# Binder mutations at a loop of a DUF7661 protein

A valine in a loop, flanked by isoleucines and close to aspartates, lies at the center of this site on a DUF7661 domain-containing protein from Gammaproteobacteria. The binder is a helical minibinder of 75 residues.

Target sequence: MFIRLNVYGKAMSVERKQGEWLLYSESPTSMRVRVYDIVIPSDLHEFELGQYLADIYHEQASDQHPTVEYQK

Starting binder: NNLAASLAGLSPRERERYRFALRWNRIGRKIVREVLRRLGDTPSPEAERLFWRILAQEHPGLAAAYREYRREARQ

The two are predicted to dock like this:
């Protein structure tokens, strides 16, 4: 199961696998790509993922994309 | 930034894991920038291998800590 997020306009997803949170970059034209330079603390609850990613990527905020939002 | 707020209410173990993740992210970002400088902006298996090589060469203690972090997360 992949939790989808829009991170300041960038489509990303997070998977819970074997006790870890794995982060991916999503693309409309290719398979999702593992983001290995970011570690998401394994102790975070699902509802905390959005704020964590908002803090990590805060420099990408813009007037067009001011927030991180969960997607369906 | 929200680091102090993010740490509120966490156990000492949870705080340690959070701080490890933040340190990883700072170092990992620097390494990825260097990888992209050498190989270009396109994600590839070669770029990932280079990332791990630079991490192991320049940050061997962090590389070892990452293996332990993953082992503990799987418990």
């Amino acid at each position: 199961m992949f939790i989808r997020l829009n991170v300041y306009g960038k489509a990303m997803s997070v998977e819970r696998k074997q006790g870890e949170w794995l982060l991916y970059s999503e693309s409309p034209t290719s398979m999702r790509v593992r983001v290995y330079d970011i570690v998401i603390p394994s102790d975070l609850h699902e509802f905390e993922l959005g704020q964590y990613l908002a803090d990590i990527y805060h420099e990408q905020a813009s007037d067009q994309h001011p927030t991180v939002e969960y997607q369906k | 930034n929200n680091l102090a707020a993010s740490l509120a209410g966490l156990s000492p173990r949870e705080r340690e894991r959070y701080r490890f993740a933040l340190r990883w992210n700072r170092i990992g970002r620097k390494i990825v920038r260097e990888v992209l400088r050498r190989l270009g902006d396109t994600p590839s298996p070669e770029a990932e291998r280079l990332f791990w090589r630079i991490l192991a060469q320049e940050h061997p203690g962090l590389a070892a800590a990452y293996r332990e972090y993953r082992r503990e997360a799987r418990q």

All structures and effects on binding here are computed, not measured. Each round tests a binder mutation against the reference, the best design so far.

## Round 1: N25K

What does N25K do in helix 2?

Result: It comes out behind in the prediction. Binder N25 rests against target I38 and hydrogen-bonds to Y52 and the V39 backbone. The lysine variant cannot be placed reliably, perhaps because those bonds need a short amide that both donates and accepts.

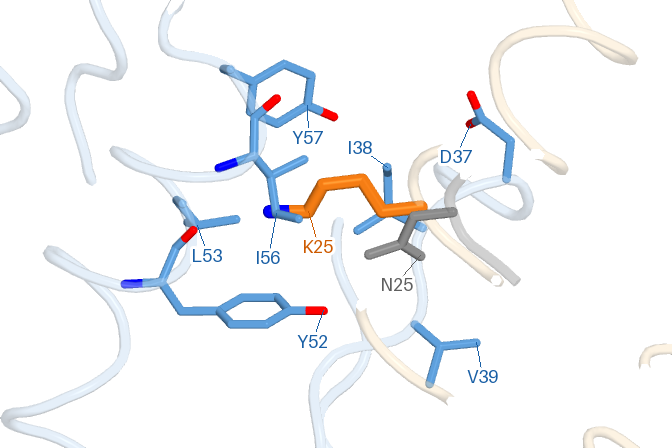
N25K is overlaid on the earlier pose, with the old side chain gray, the new one orange and target residues, including I38, V39 and Y52, blue. In every panel, a dashed line is a polar contact in that particular model; the discussion ignores those that don't recur across predictions.

## Round 2: A47F

How does A47F fare in helix 3?

Result: Computed binding is about the same. The alanine only grazes target Y36, and the larger ring finds no lasting partner. Binder E48 gains a hydrogen bond to target Y36, while binder R74 loses its salt bridge to target E20.

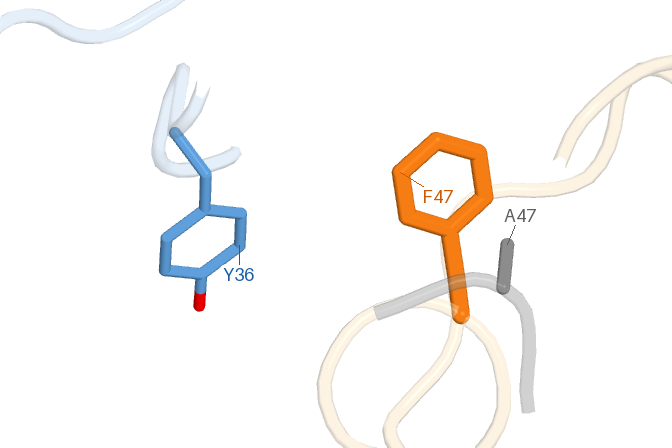
A47F is shown beside target Y36.

## Round 3: E14N

What follows when E14N removes a charge from helix 2?

Result: The calculation disfavors it. Binder E14 lies against target D43, a like charge, so a neutral amide might seem helpful. Yet the variant has no dependable placement, and the contacts do not explain why.

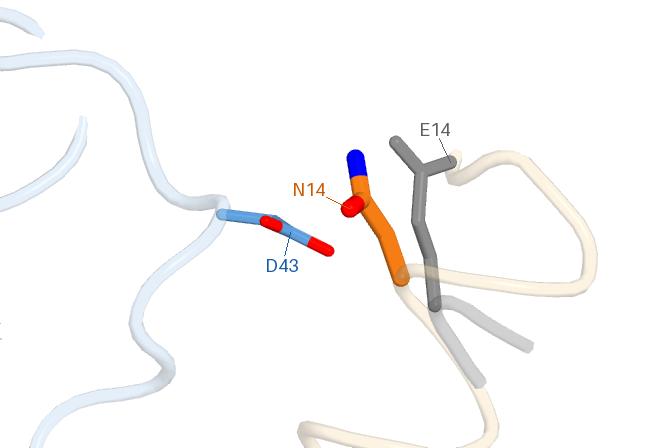
E14N appears with target D43.

## Round 4: A73T

Does A73T in helix 4 change the prediction?

Result: It comes out about level. Alanine skims target Q18, G19, E20 and S42, whereas threonine settles against S42. The salt bridge from binder R74 to target E20 is lost, possibly offsetting that contact.

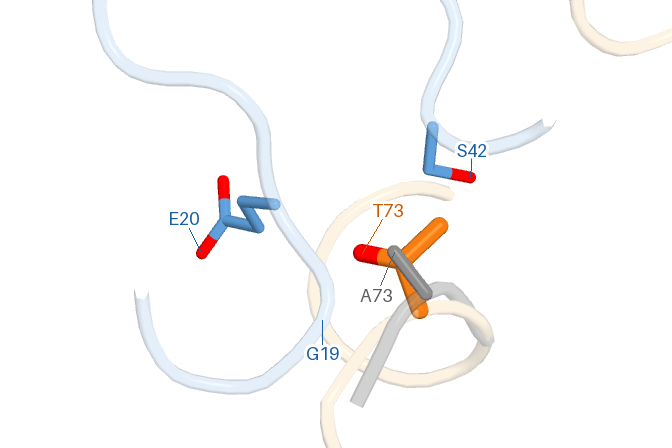
A73T is drawn with target G19, E20 and S42.

## Round 5: V32K

What happens with V32K in helix 2?

Result: Computed binding goes up sharply, and this variant becomes the reference. Valine offers target D37 only a nonpolar surface. Lysine keeps the contact and adds a salt bridge, the likely source of the gain. Binder N25 also meets target I56, and binder R29 pairs with target E59.

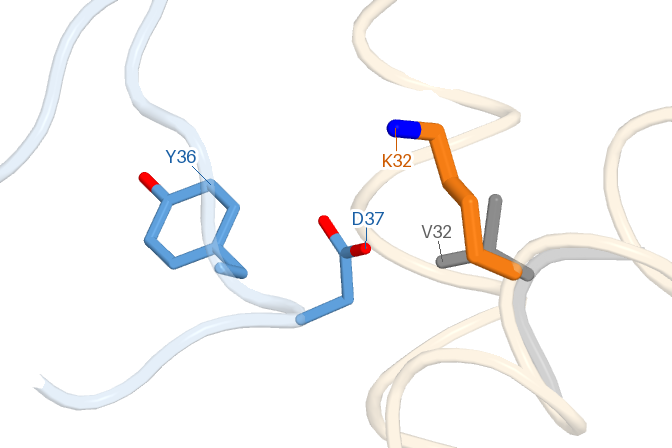
V32K is shown with target Y36 and D37.

## Round 6: L22Y

Where does L22Y, also in helix 2, leave the design?

Result: It falls behind in the prediction. Neither side chain touches the target consistently, so the contacts leave the loss unexplained.

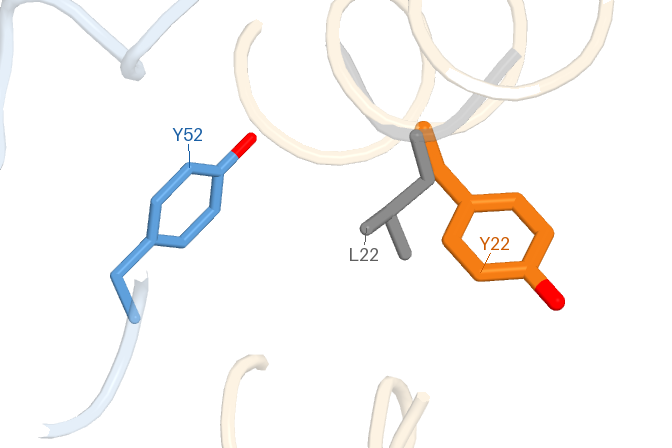
L22Y appears with target Y52.

## Round 7: R13N

What is the effect of R13N in helix 2?

Result: The calculation has no clear preference. Neither arginine nor asparagine keeps a target contact here, which suggests that this charge contributes little to the interface.

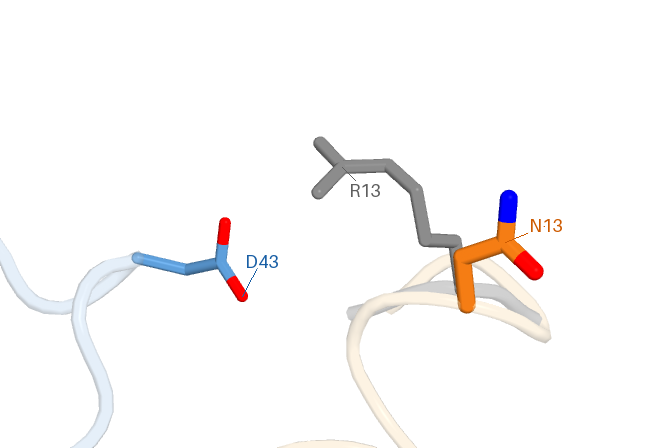
R13N is drawn with target D43.

## Round 8: R74Y

How does R74Y play out in the binder's C-terminal loop?

Result: Computed binding goes down. Arginine forms a salt bridge with target E20, while tyrosine lies against Q18 instead, and binder Y66 loses touch with target V39. A neutral ring seems a poor exchange for the charge pair.

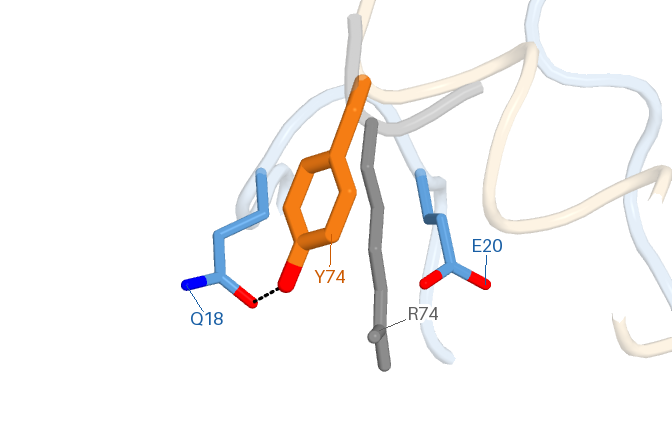
R74Y is shown with target Q18 and E20.

## Round 9: N25Y

What if N25Y puts a ring in helix 2?

Result: It is strongly disfavored by the calculation. Tyrosine still touches target I38 and I56 but loses the hydrogen bonds to V39 and Y52. Binder A21 also parts from target V39, and binder R29 from target I38 and I56. The ring probably displaces its neighbors as well as giving up the amide's bonds.

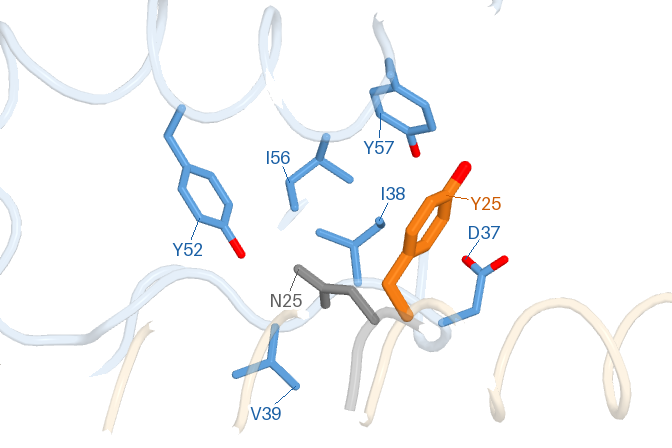
N25Y appears among target I38, V39, Y52 and I56.

## Round 10: Y69K

What does Y69K do in helix 4?

Result: The variant comes out far behind in the prediction. Tyrosine covers target V39 and hydrogen-bonds to the backbone of I40 and S42, while lysine holds no lasting contact. A rigid ring with a polar tip appears suited to doing both jobs.

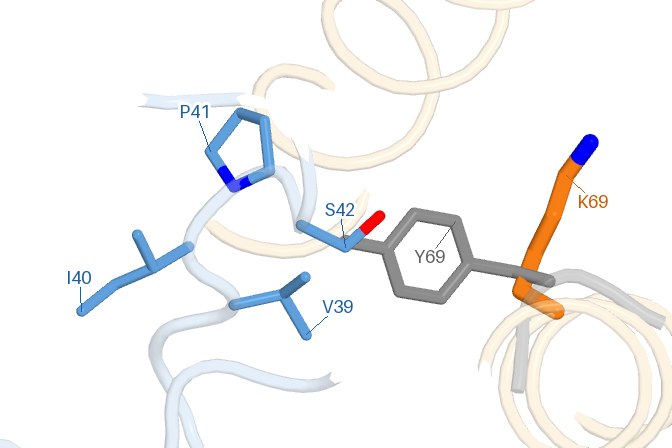
Y69K is drawn with target V39, I40, P41 and S42.

## Round 11: N25D

How does N25D, an acid in place of an amide, compare?

Result: Computed binding goes down steeply, and no reliable bound arrangement emerges. Aspartate matches asparagine in size but lacks its donor group, probably needed at the target V39 backbone. Its charge may also be costly beside target I38 and I56.

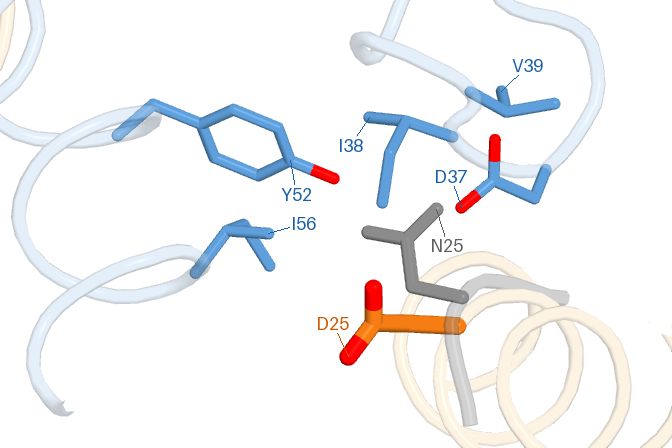
N25D is overlaid on the earlier pose with target I38, V39, Y52 and I56.

## Round 12: F51I

What comes of F51I in helix 3?

Result: The calculation disfavors it heavily. Phenylalanine lies against target Y36 and D37, whereas isoleucine only brushes D37, apparently lacking the ring's reach. Binder E48 now touches target V35 and sits near target D37, where like charges may add a penalty.

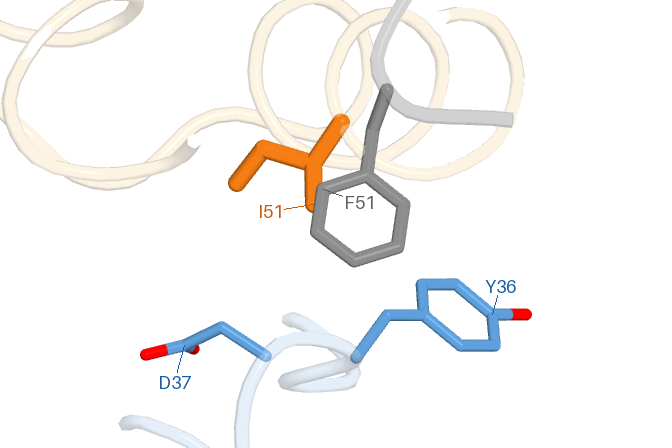
F51I is shown with target Y36 and D37.

## Round 13: A21I

How does the design respond to A21I in helix 2?

Result: It comes out behind in the prediction. Both side chains touch target V39 and P41, but with isoleucine, binder E14 leaves target D43 and binder Y18 leaves target Y52. The added bulk may wedge this end of the helix away.

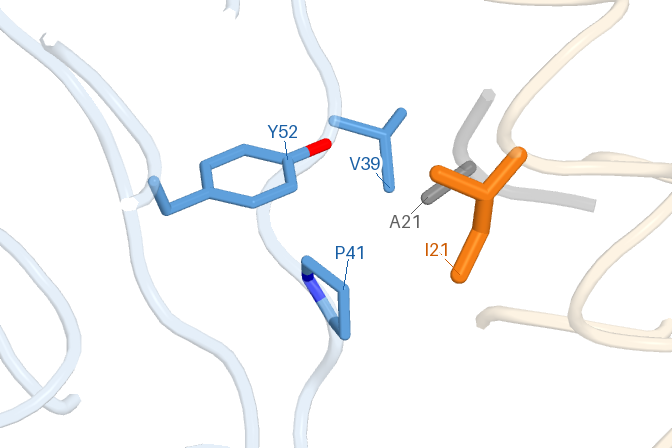
A21I appears with target V39, P41 and Y52.

## Round 14: P43E

What does P43E do in the loop before helix 3?

Result: Computed binding barely moves. Glutamate touches target V33 just as proline does, so that contact seems undemanding. The backbone of binder T42 gains a hydrogen bond to target Y36, while binder R29 loses contact with target I38.

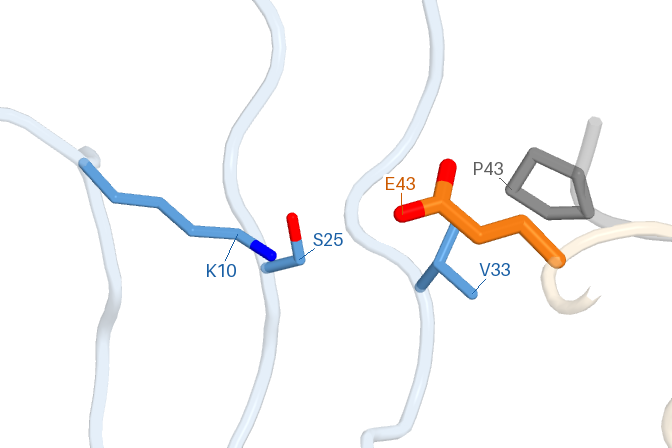
P43E is drawn with target K10, S25 and V33.

## Round 15: G28R

What happens when G28R adds a side chain to helix 2?

Result: It lands far behind in the prediction. Glycine just grazes target D37, and the arginine variant cannot be positioned with confidence. Although the charges are complementary, there is probably too little room where the helix passes the target loop.

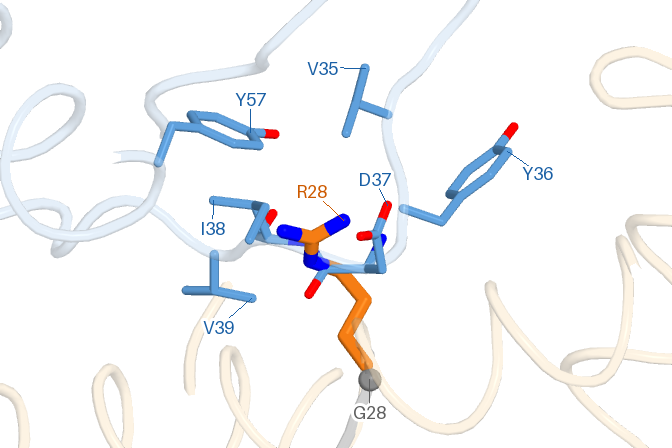
G28R is overlaid on the earlier pose with target Y36, D37, I38 and Y57.

## Round 16: W24F

How does W24F, a change of ring in helix 2, fare?

Result: It is favored by the calculation and joins V32K in the reference. Tryptophan touches target I38 and V39 and hydrogen-bonds to the Y36 backbone. Phenylalanine gives up that bond and sits against D37 and V39, while binder K32 gains contact with target Y36. The smaller ring may fit the loop more comfortably.

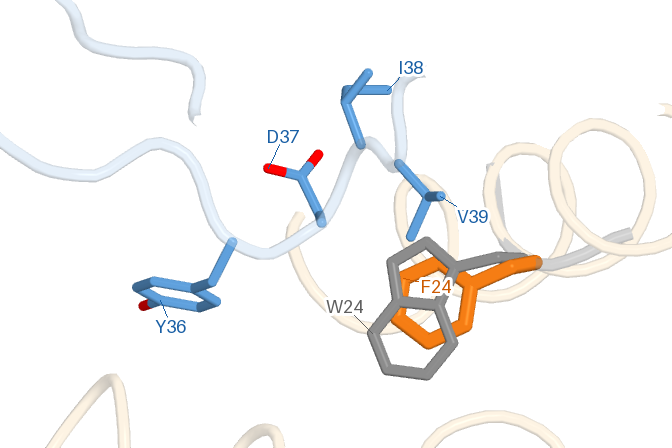
W24F is shown with target Y36, D37, I38 and V39.

## Round 17: E14K

What follows the charge reversal E14K in helix 2?

Result: The prediction is roughly a tie, so the reference stands. Lysine removes the like-charge pairing with target D43, hydrogen-bonds to its backbone, touches L44 and forms a salt bridge with target E48. However, binder N25 loses target I56, and binder R29 loses target I38 and I56, which may cancel the gains.

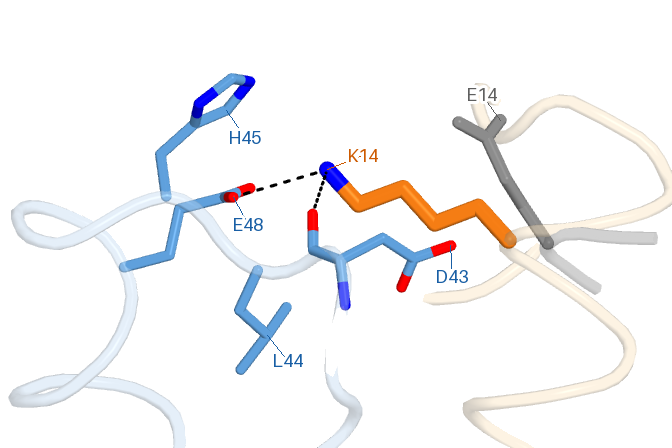
E14K appears with target D43, L44, H45 and E48.

## Round 18: R74D

What does R74D do near the binder's C-terminus?

Result: Computed binding goes down. Arginine hydrogen-bonds to target Q18 and pairs with E20, while aspartate scarcely reaches Q18. Binder R17 gains a hydrogen bond to target S42, apparently too little to replace the salt bridge.

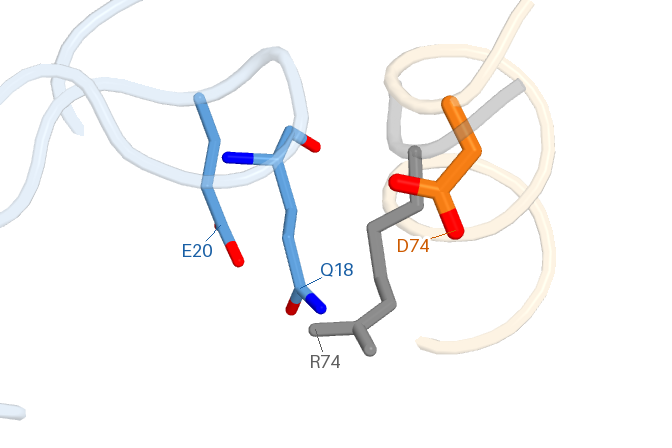
R74D is drawn with target Q18 and E20.

## Round 19: A73V

How does A73V in helix 4 compare?

Result: It comes out ahead in the prediction and is kept. Valine turns alanine's glancing contact with target S42 into packing, and binder Q75 gains a backbone hydrogen bond to target Q18 and contact with G19. Threonine also reaches S42, on an earlier reference, so the difference may lie in these tail contacts and the retained salt bridge from binder R74.

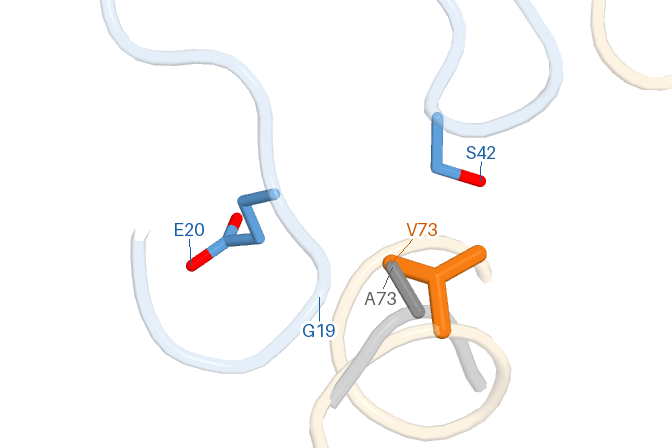
A73V is shown with target G19, E20 and S42.

## What does this target want from a binder?

The best design carries W24F, V32K and A73V. It comes out far ahead of the start in the prediction, with a confidently modelled interface.

Final binder: NNLAASLAGLSPRERERYRFALRFNRIGRKIKREVLRRLGDTPSPEAERLFWRILAQEHPGLAAAYREYRREVRQ

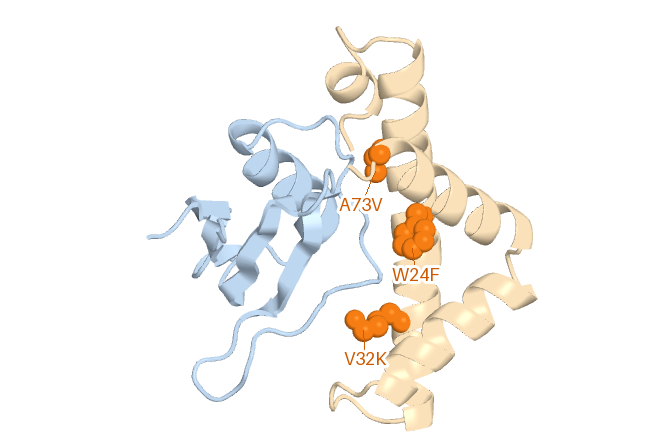
The final complex has the target in pale blue, the binder in pale orange and the side chains that differ from the start as orange spheres.

The predictions favor aromatic side chains around the target loop from Y36 to S42: binder F24 against D37 and V39, binder F51 against Y36 and D37, and binder Y69 covering V39 while bonding to the loop's backbone. Binder position 25 does best with asparagine, whose amide links target V39 and Y52. At the edges, the calculation prefers positive charges facing acids, with binder K32 at target D37 and binder R74 at target E20, along with valine at binder position 73 against target S42.

The predictions argue against adding bulk at binder G28 or A21, replacing the amide of N25, or removing the rings of F51 and Y69. They also disfavor E14N and L22Y, for reasons the contacts do not reveal. New contacts appear to help most when the surrounding hydrogen bonds and salt bridges stay in place.